# Side-chain swaps in a minibinder against fumarase D

The target is fumarase D from Enterobacteriaceae.

Target sequence: MDLDEERVNMMVSAMGKAVMELSLANQPVTQESIIDKLEKCRKETGNVIGKGVNRDAAEIVRKGSKAIK

Starting binder sequence: MSKKERLLIEADETGELIEKDPEESLKRLQKIVEKMDISPKSKRLLRRVGKIIRKQLDGATSPFAILFVQFSLIAFVILIKFFLNS

Backbone model:
């Protein structure tokens, strides 16, 4: 369903952090690399809320408008 | 040349501007969002992303905060291009 405003804010921060980490590692910043980074962060997060945010961000990057219904 | 292709070019050109002029880059990305032929819910999401980055930029007073805004802008370009291609 629709994403709430707080969750969108957290997803923007997660995407910015993913881009930052790729840049610092001298890795290409692409759709695929951002998705991979968000999925790795999701697995490493012990926090259920943090896992949900990274999952939702990866889904948006992977699926685009289909993820937002 | 189609509207989609033109907007993709604009997004790429804006991506090259991010480091030099984050303020102008954000303004251009927000204009691209308004031109996109996407669902109202998708457009609302992209507008919200732009507003969040605006707050980051307006509140950025340190070199790291400014650098993080640049990373957020890069993510915004990629998200826009994905919505244009999806």
């Amino acid at each position: 369903m629709d994403l709430d405003e707080e969750r969108v804010n957290m997803m923007v921060s997660a995407m910015g952090k993913a881009v930052m980490e790729l840049s610092l590692a001298n890795q290409p910043v692409t759709q695929e690399s951002i998705i991979d980074k968000l999925e790795k962060c999701r697995k490493e997060t012990g926090n259920v809320i943090g896992k949900g945010v990274n999952r939702d961000a990866a889904e948006i990057v992977r699926k685009g408008s289909k993820a937002i219904k | 040349m189609s509207k989609k292709e033109r907007l993709l070019i604009e997004a790429d050109e804006t991506g090259e501007l991010i480091e030099k002029d984050p303020e102008e880059s954000l303004k251009r990305l927000q204009k691209i969002v308004e031109k996109m032929d996407i669902s109202p819910k998708s457009k609302r999401l992209l507008r919200r992303v732009g507003k969040i980055i605006r707050k980051q930029l307006d509140g950025a007073t340190s070199p790291f905060a400014i650098l993080f805004v640049q990373f957020s802008l890069i993510a915004f370009v990629i998200l826009i291009k994905f919505f244009l291609n999806s």

All structures and binding effects described here are computed predictions, and none has been measured.

## 1. Candidate I52L

I52L probably impairs binding. Ile52, on the binder's third helix, rests against Val8, Asn9 and Val12 of a target helix. Leucine has the same volume but branches farther from the backbone, so it may fit that surface less well. The variant has no reliably modelled pose in which to check this.

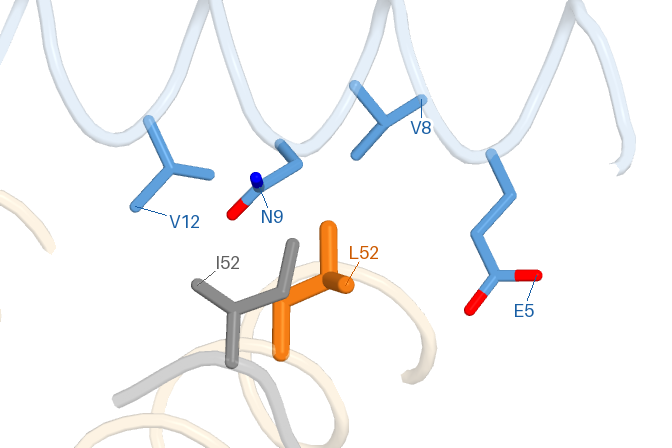
The I52L swap beside target Glu5, Val8, Asn9 and Val12, with the old side chain gray, the new one orange and target residues blue. Dashes in these pictures mark polar contacts in a single prediction; the discussion ignores those that don't recur across predictions.

## 2. Candidate F83Y

With F83Y, predicted affinity falls relative to the running best, still the starting design. Phe83, on the binder's fourth helix, lies against target Ile60, Gly64 and Ser65. Tyrosine adds only a hydroxyl, which may be awkward to bury here, though the complex is too uncertain to show where it goes.

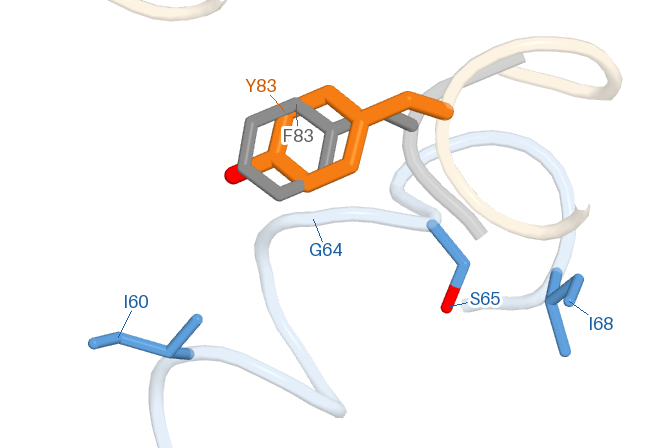
F83Y with target Ile60, Gly64, Ser65 and Ile68.

## 3. Candidate L45F

Now take L45F, which is predicted to help binding greatly. On the third helix, Leu45 touches target Val8 and Ile68. Phenylalanine keeps both and also reaches Leu3 and Ile60, while binder Ser86 picks up target Gly64. The larger ring seems to fill a hydrophobic hollow between the two ends of the target chain. This variant becomes the running best.

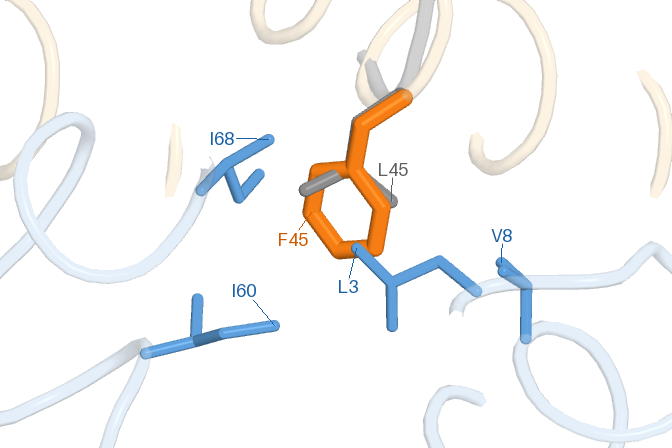
L45F among target Leu3, Val8, Ile60 and Ile68.

## 4. Candidate F64V

Little effect on affinity is expected from F64V. Phe64, on the fourth helix, leans on target Met20, whereas valine makes no lasting contact, and binder Phe68 also loses target Lys17. These contacts apparently contribute little. The swap is not kept.

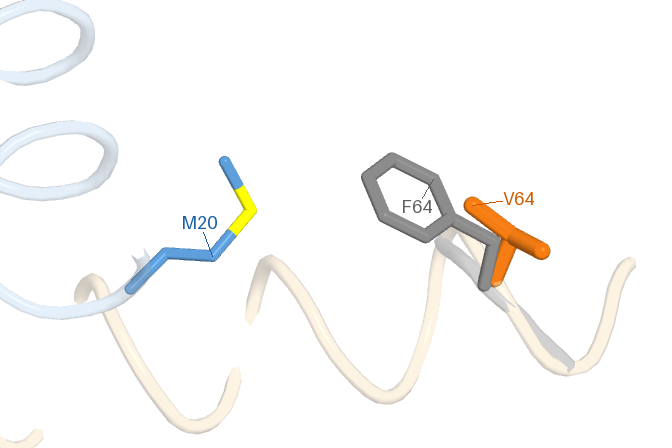
F64V next to target Met20.

## 5. Candidate S42H

Modelled binding by the S42H variant falls far behind that of the running best. Ser42, on the third helix, only grazes target Ser65 and Ile68, and histidine finds no stable partner. Meanwhile binder Phe83 loses target Ile60, and binder Ser86 loses both its contact with Gly64 and its hydrogen bond to the Ser65 backbone. The bulky ring plausibly pushes these neighbours out of place.

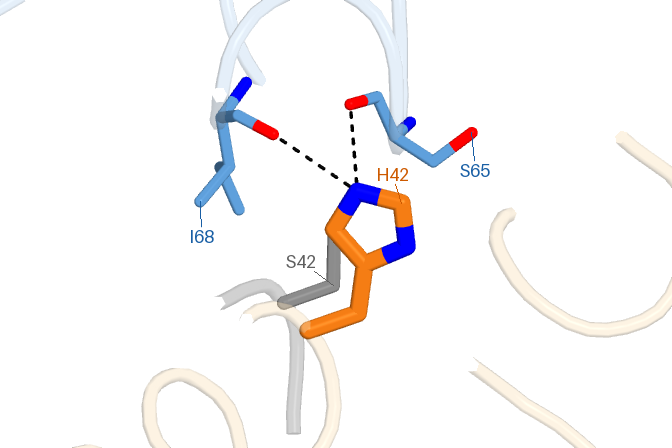
S42H near target Ser65 and Ile68.

## 6. Candidate F83N

F83N probably weakens binding. In the running best, Phe83 covers target Ile60, Gly64, Ser65 and Ile68. Asparagine trades that packing for hydrogen bonds to the backbone and side chain of Ser65, while binder Ser86 loses its own bonds to that residue. The new polar contacts thus seem merely to replace old ones, and a contact gained between binder Phe82 and target Gly64 does not make up for the ring.

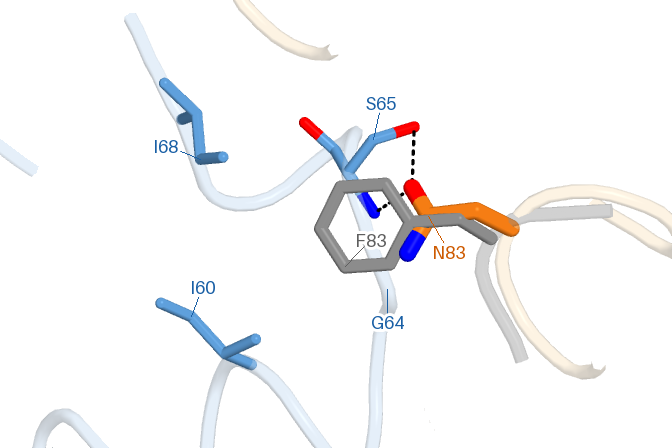
F83N with target Ile60, Gly64, Ser65 and Ile68.

## 7. Candidate R48I

With R48I, computed affinity roughly matches the running best. Arg48, on the third helix, lies against target Val8. Isoleucine touches both Val8 and Glu5, and binder Lys51 forms a salt bridge to Glu5. The arginine looks replaceable, perhaps because its neighbour can pair with the target's acid, but the swap is not carried forward.

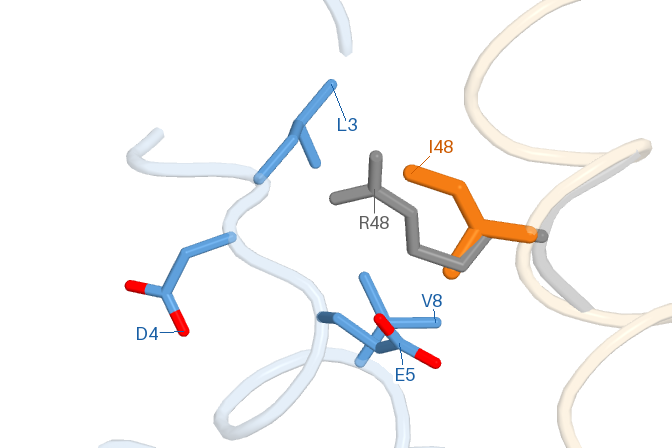
R48I beside target Leu3, Asp4, Glu5 and Val8.

## 8. Candidate S42T

Consider S42T, which hurts binding in the model. Threonine skims target Ser65 and Ile68 just as serine does, yet binder Ser86 loses its packing against Gly64 and its hydrogen bonds to Ser65. Histidine also disturbs Ser86, which suggests that this corner has no room for even an added methyl group.

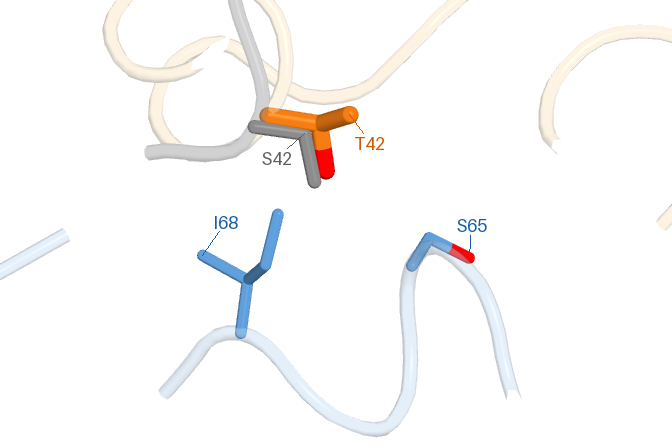
S42T near target Ser65 and Ile68.

## 9. Candidate F45V

The predicted effect of F45V on affinity is strongly detrimental. Phe45 spans target Leu3, Val8, Ile60 and Ile68, and with valine the binder can no longer be placed with confidence. The order of phenylalanine over leucine and valine fits a hollow that needs a long reach and a broad nonpolar surface.

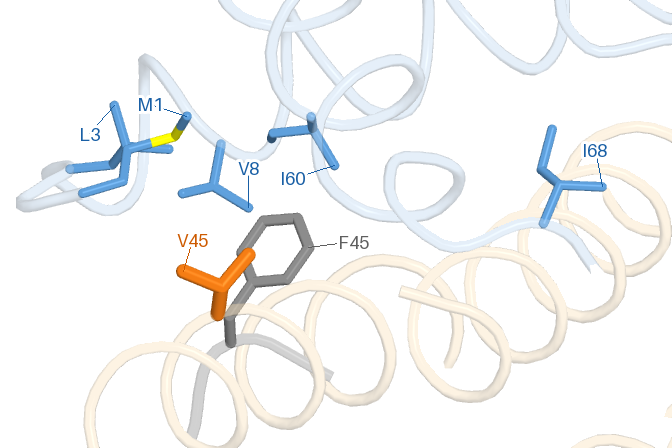
F45V among target Leu3, Val8, Ile60 and Ile68.

## 10. Candidate F83Y, with Phe45 present

Predicted binding by the F83Y variant trails that of the running best in this background too. Where phenylalanine covers target Ile60, Gly64, Ser65 and Ile68, tyrosine only brushes Ile60. Binder Phe82 gains Gly64, but binder Ser86 lets go of Gly64 and Ser65. The hydroxyl likely stops the ring from seating properly.

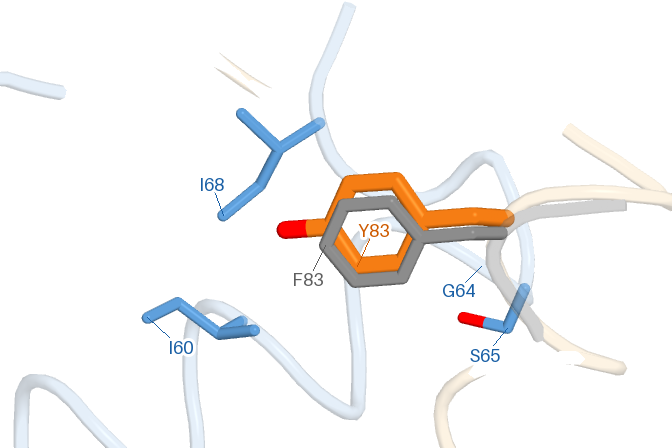
F83Y in the Phe45 binder, with target Ile60, Gly64, Ser65 and Ile68.

## 11. Candidate F83M

F83M probably makes little difference to binding. Of the ring's target partners, methionine keeps only Gly64, so the contacts alone do not explain the tolerance. Unlike asparagine and tyrosine, however, it leaves the hydrogen bonds of binder Ser86 intact, and being nonpolar and flexible may help. Phe83 stays.

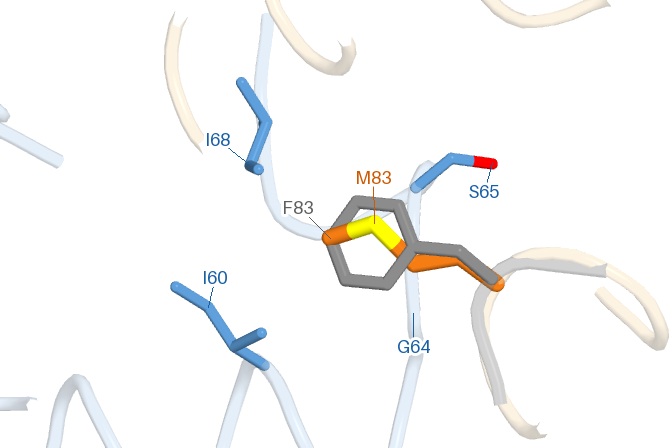
F83M with target Ile60, Gly64, Ser65 and Ile68.

## 12. Candidate F71K

With F71K, predicted affinity rises above the running best. Phe71, on the fourth helix, sits against target Val19, Met20 and Ser23. Lysine still packs against Val19 and Met20 and now hydrogen-bonds to Ser23. Binder Leu67 gains Met20, while binder Phe68 loses Lys17. A hydrocarbon stem with a polar tip may suit this partly polar patch. The running best is now L45F/F71K.

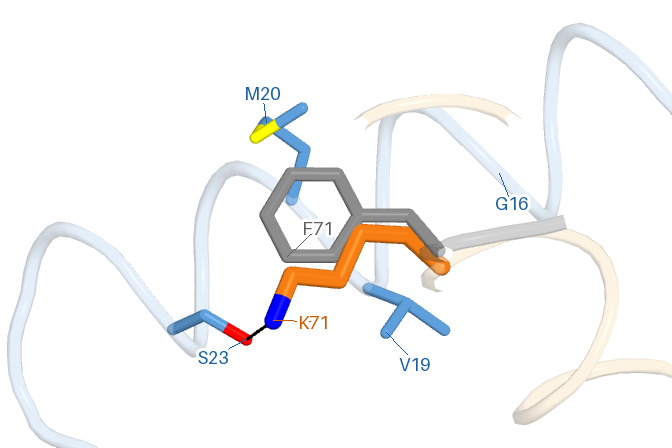
F71K against target Gly16, Val19, Met20 and Ser23.

## 13. Candidate F82Y

Next comes F82Y, which is predicted to hurt binding badly. Phe82, on the fourth helix, contacts target Gln31 and Val61. Tyrosine keeps both and adds hydrogen bonds to the backbone and side chain of Gln31, so the contacts do not account for the drop. Crowding, or the cost of stripping water from the hydroxyl, could outweigh the new bonds.

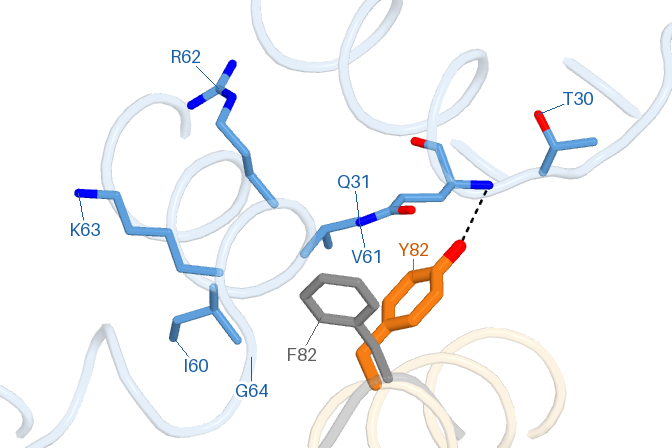
F82Y with target Gln31, Val61 and their neighbours.

## 14. Candidate K71L

The expected effect of K71L on affinity is severely detrimental. Lys71 lies along target Val19 and Met20 and bonds to Ser23, but the leucine variant yields no trustworthy pose. Losing the polar tip is unlikely to be the whole story, since the binder docks with phenylalanine here. Leucine's shorter, branched shape may also fit poorly.

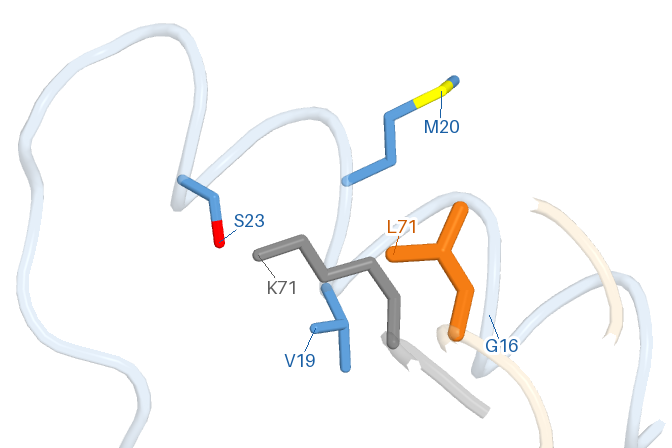
K71L against target Gly16, Val19, Met20 and Ser23.

## 15. Candidate F82I

Computed binding by the F82I variant far surpasses that of the running best. Isoleucine touches the same target residues as the ring, Gln31 and Val61, while binder Ile78 gains target Val29. A more compact side chain may let the helix settle closer, which would also fit the result with tyrosine. Binder Lys71 loses its hydrogen bond to Ser23, so that bond appears dispensable here. The running best becomes L45F/F71K/F82I.

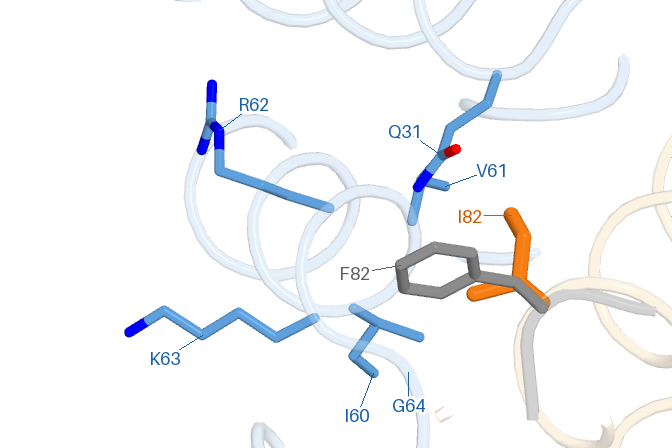
F82I with target Gln31, Val61 and nearby residues.

## 16. Candidate I78Q

I78Q probably leaves binding about the same. Ile78, on the fourth helix, meets target Val29 and Ile34. Glutamine holds only Ile34, but binder Ile74 takes over the contact with Val29, which may compensate. Ile78 is retained.

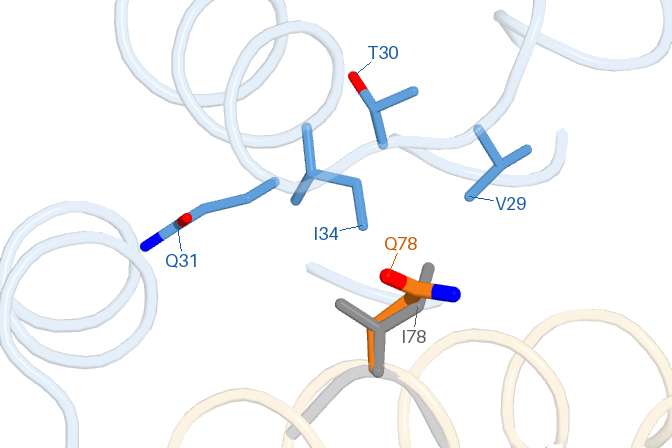
I78Q beside target Val29, Thr30, Gln31 and Ile34.

## 17. Candidate I74T

With I74T, modelled affinity stays level with the running best. Both side chains reach from the fourth helix to target Val19, and binder Arg48 gains a contact with target Glu5. Threonine, also beta-branched, apparently offers enough surface for this modest role. The swap is not adopted.

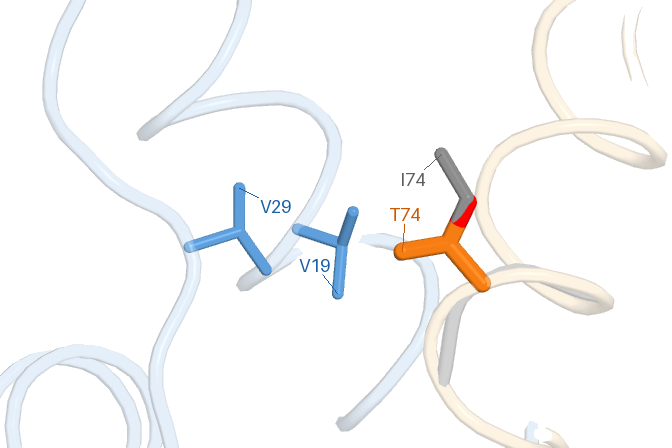
I74T near target Val19 and Val29.

## The best design

The best design overall carries L45F/F71K/F82I. It is predicted to bind far better than the start, with a confidently modelled interface.

Final binder sequence: MSKKERLLIEADETGELIEKDPEESLKRLQKIVEKMDISPKSKRFLRRVGKIIRKQLDGATSPFAILFVQKSLIAFVILIKIFLNS

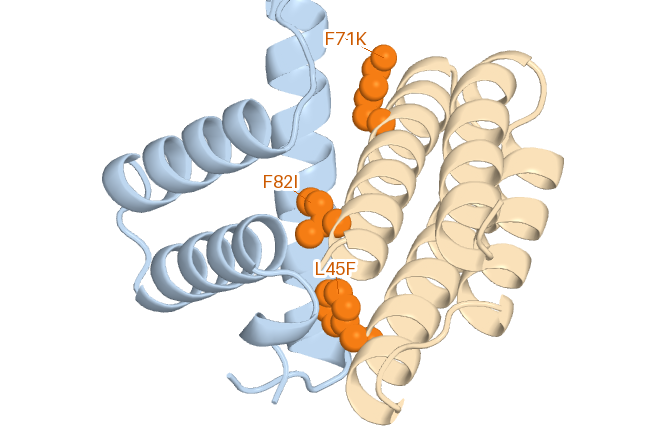
The final complex, with the target pale blue, the binder pale orange and the L45F/F71K/F82I side chains as orange spheres.

## What this target wants from a binder

The predictions favor a mostly nonpolar face built from the binder's third and fourth helices. Position 45 does best with a large aromatic side chain bridging target Leu3, Val8, Ile60 and Ile68. Position 82 prefers compact isoleucine against target Gln31 and Val61. Position 83 takes phenylalanine or methionine, and position 71 favors lysine laid across target Val19 and Met20. Binder Ile52 is preferred over leucine, and a small Ser42 appears to let binder Ser86 keep its hydrogen bonds to target Ser65.

Binder positions 48, 64, 74 and 78 each tolerate the one alternative tried. The predictions argue against shrinking position 45, enlarging 42, or placing leucine at 71, asparagine at 83 or tyrosine at 82 or 83. At those last two positions, a good nonpolar fit seems to matter more than added hydrogen bonds.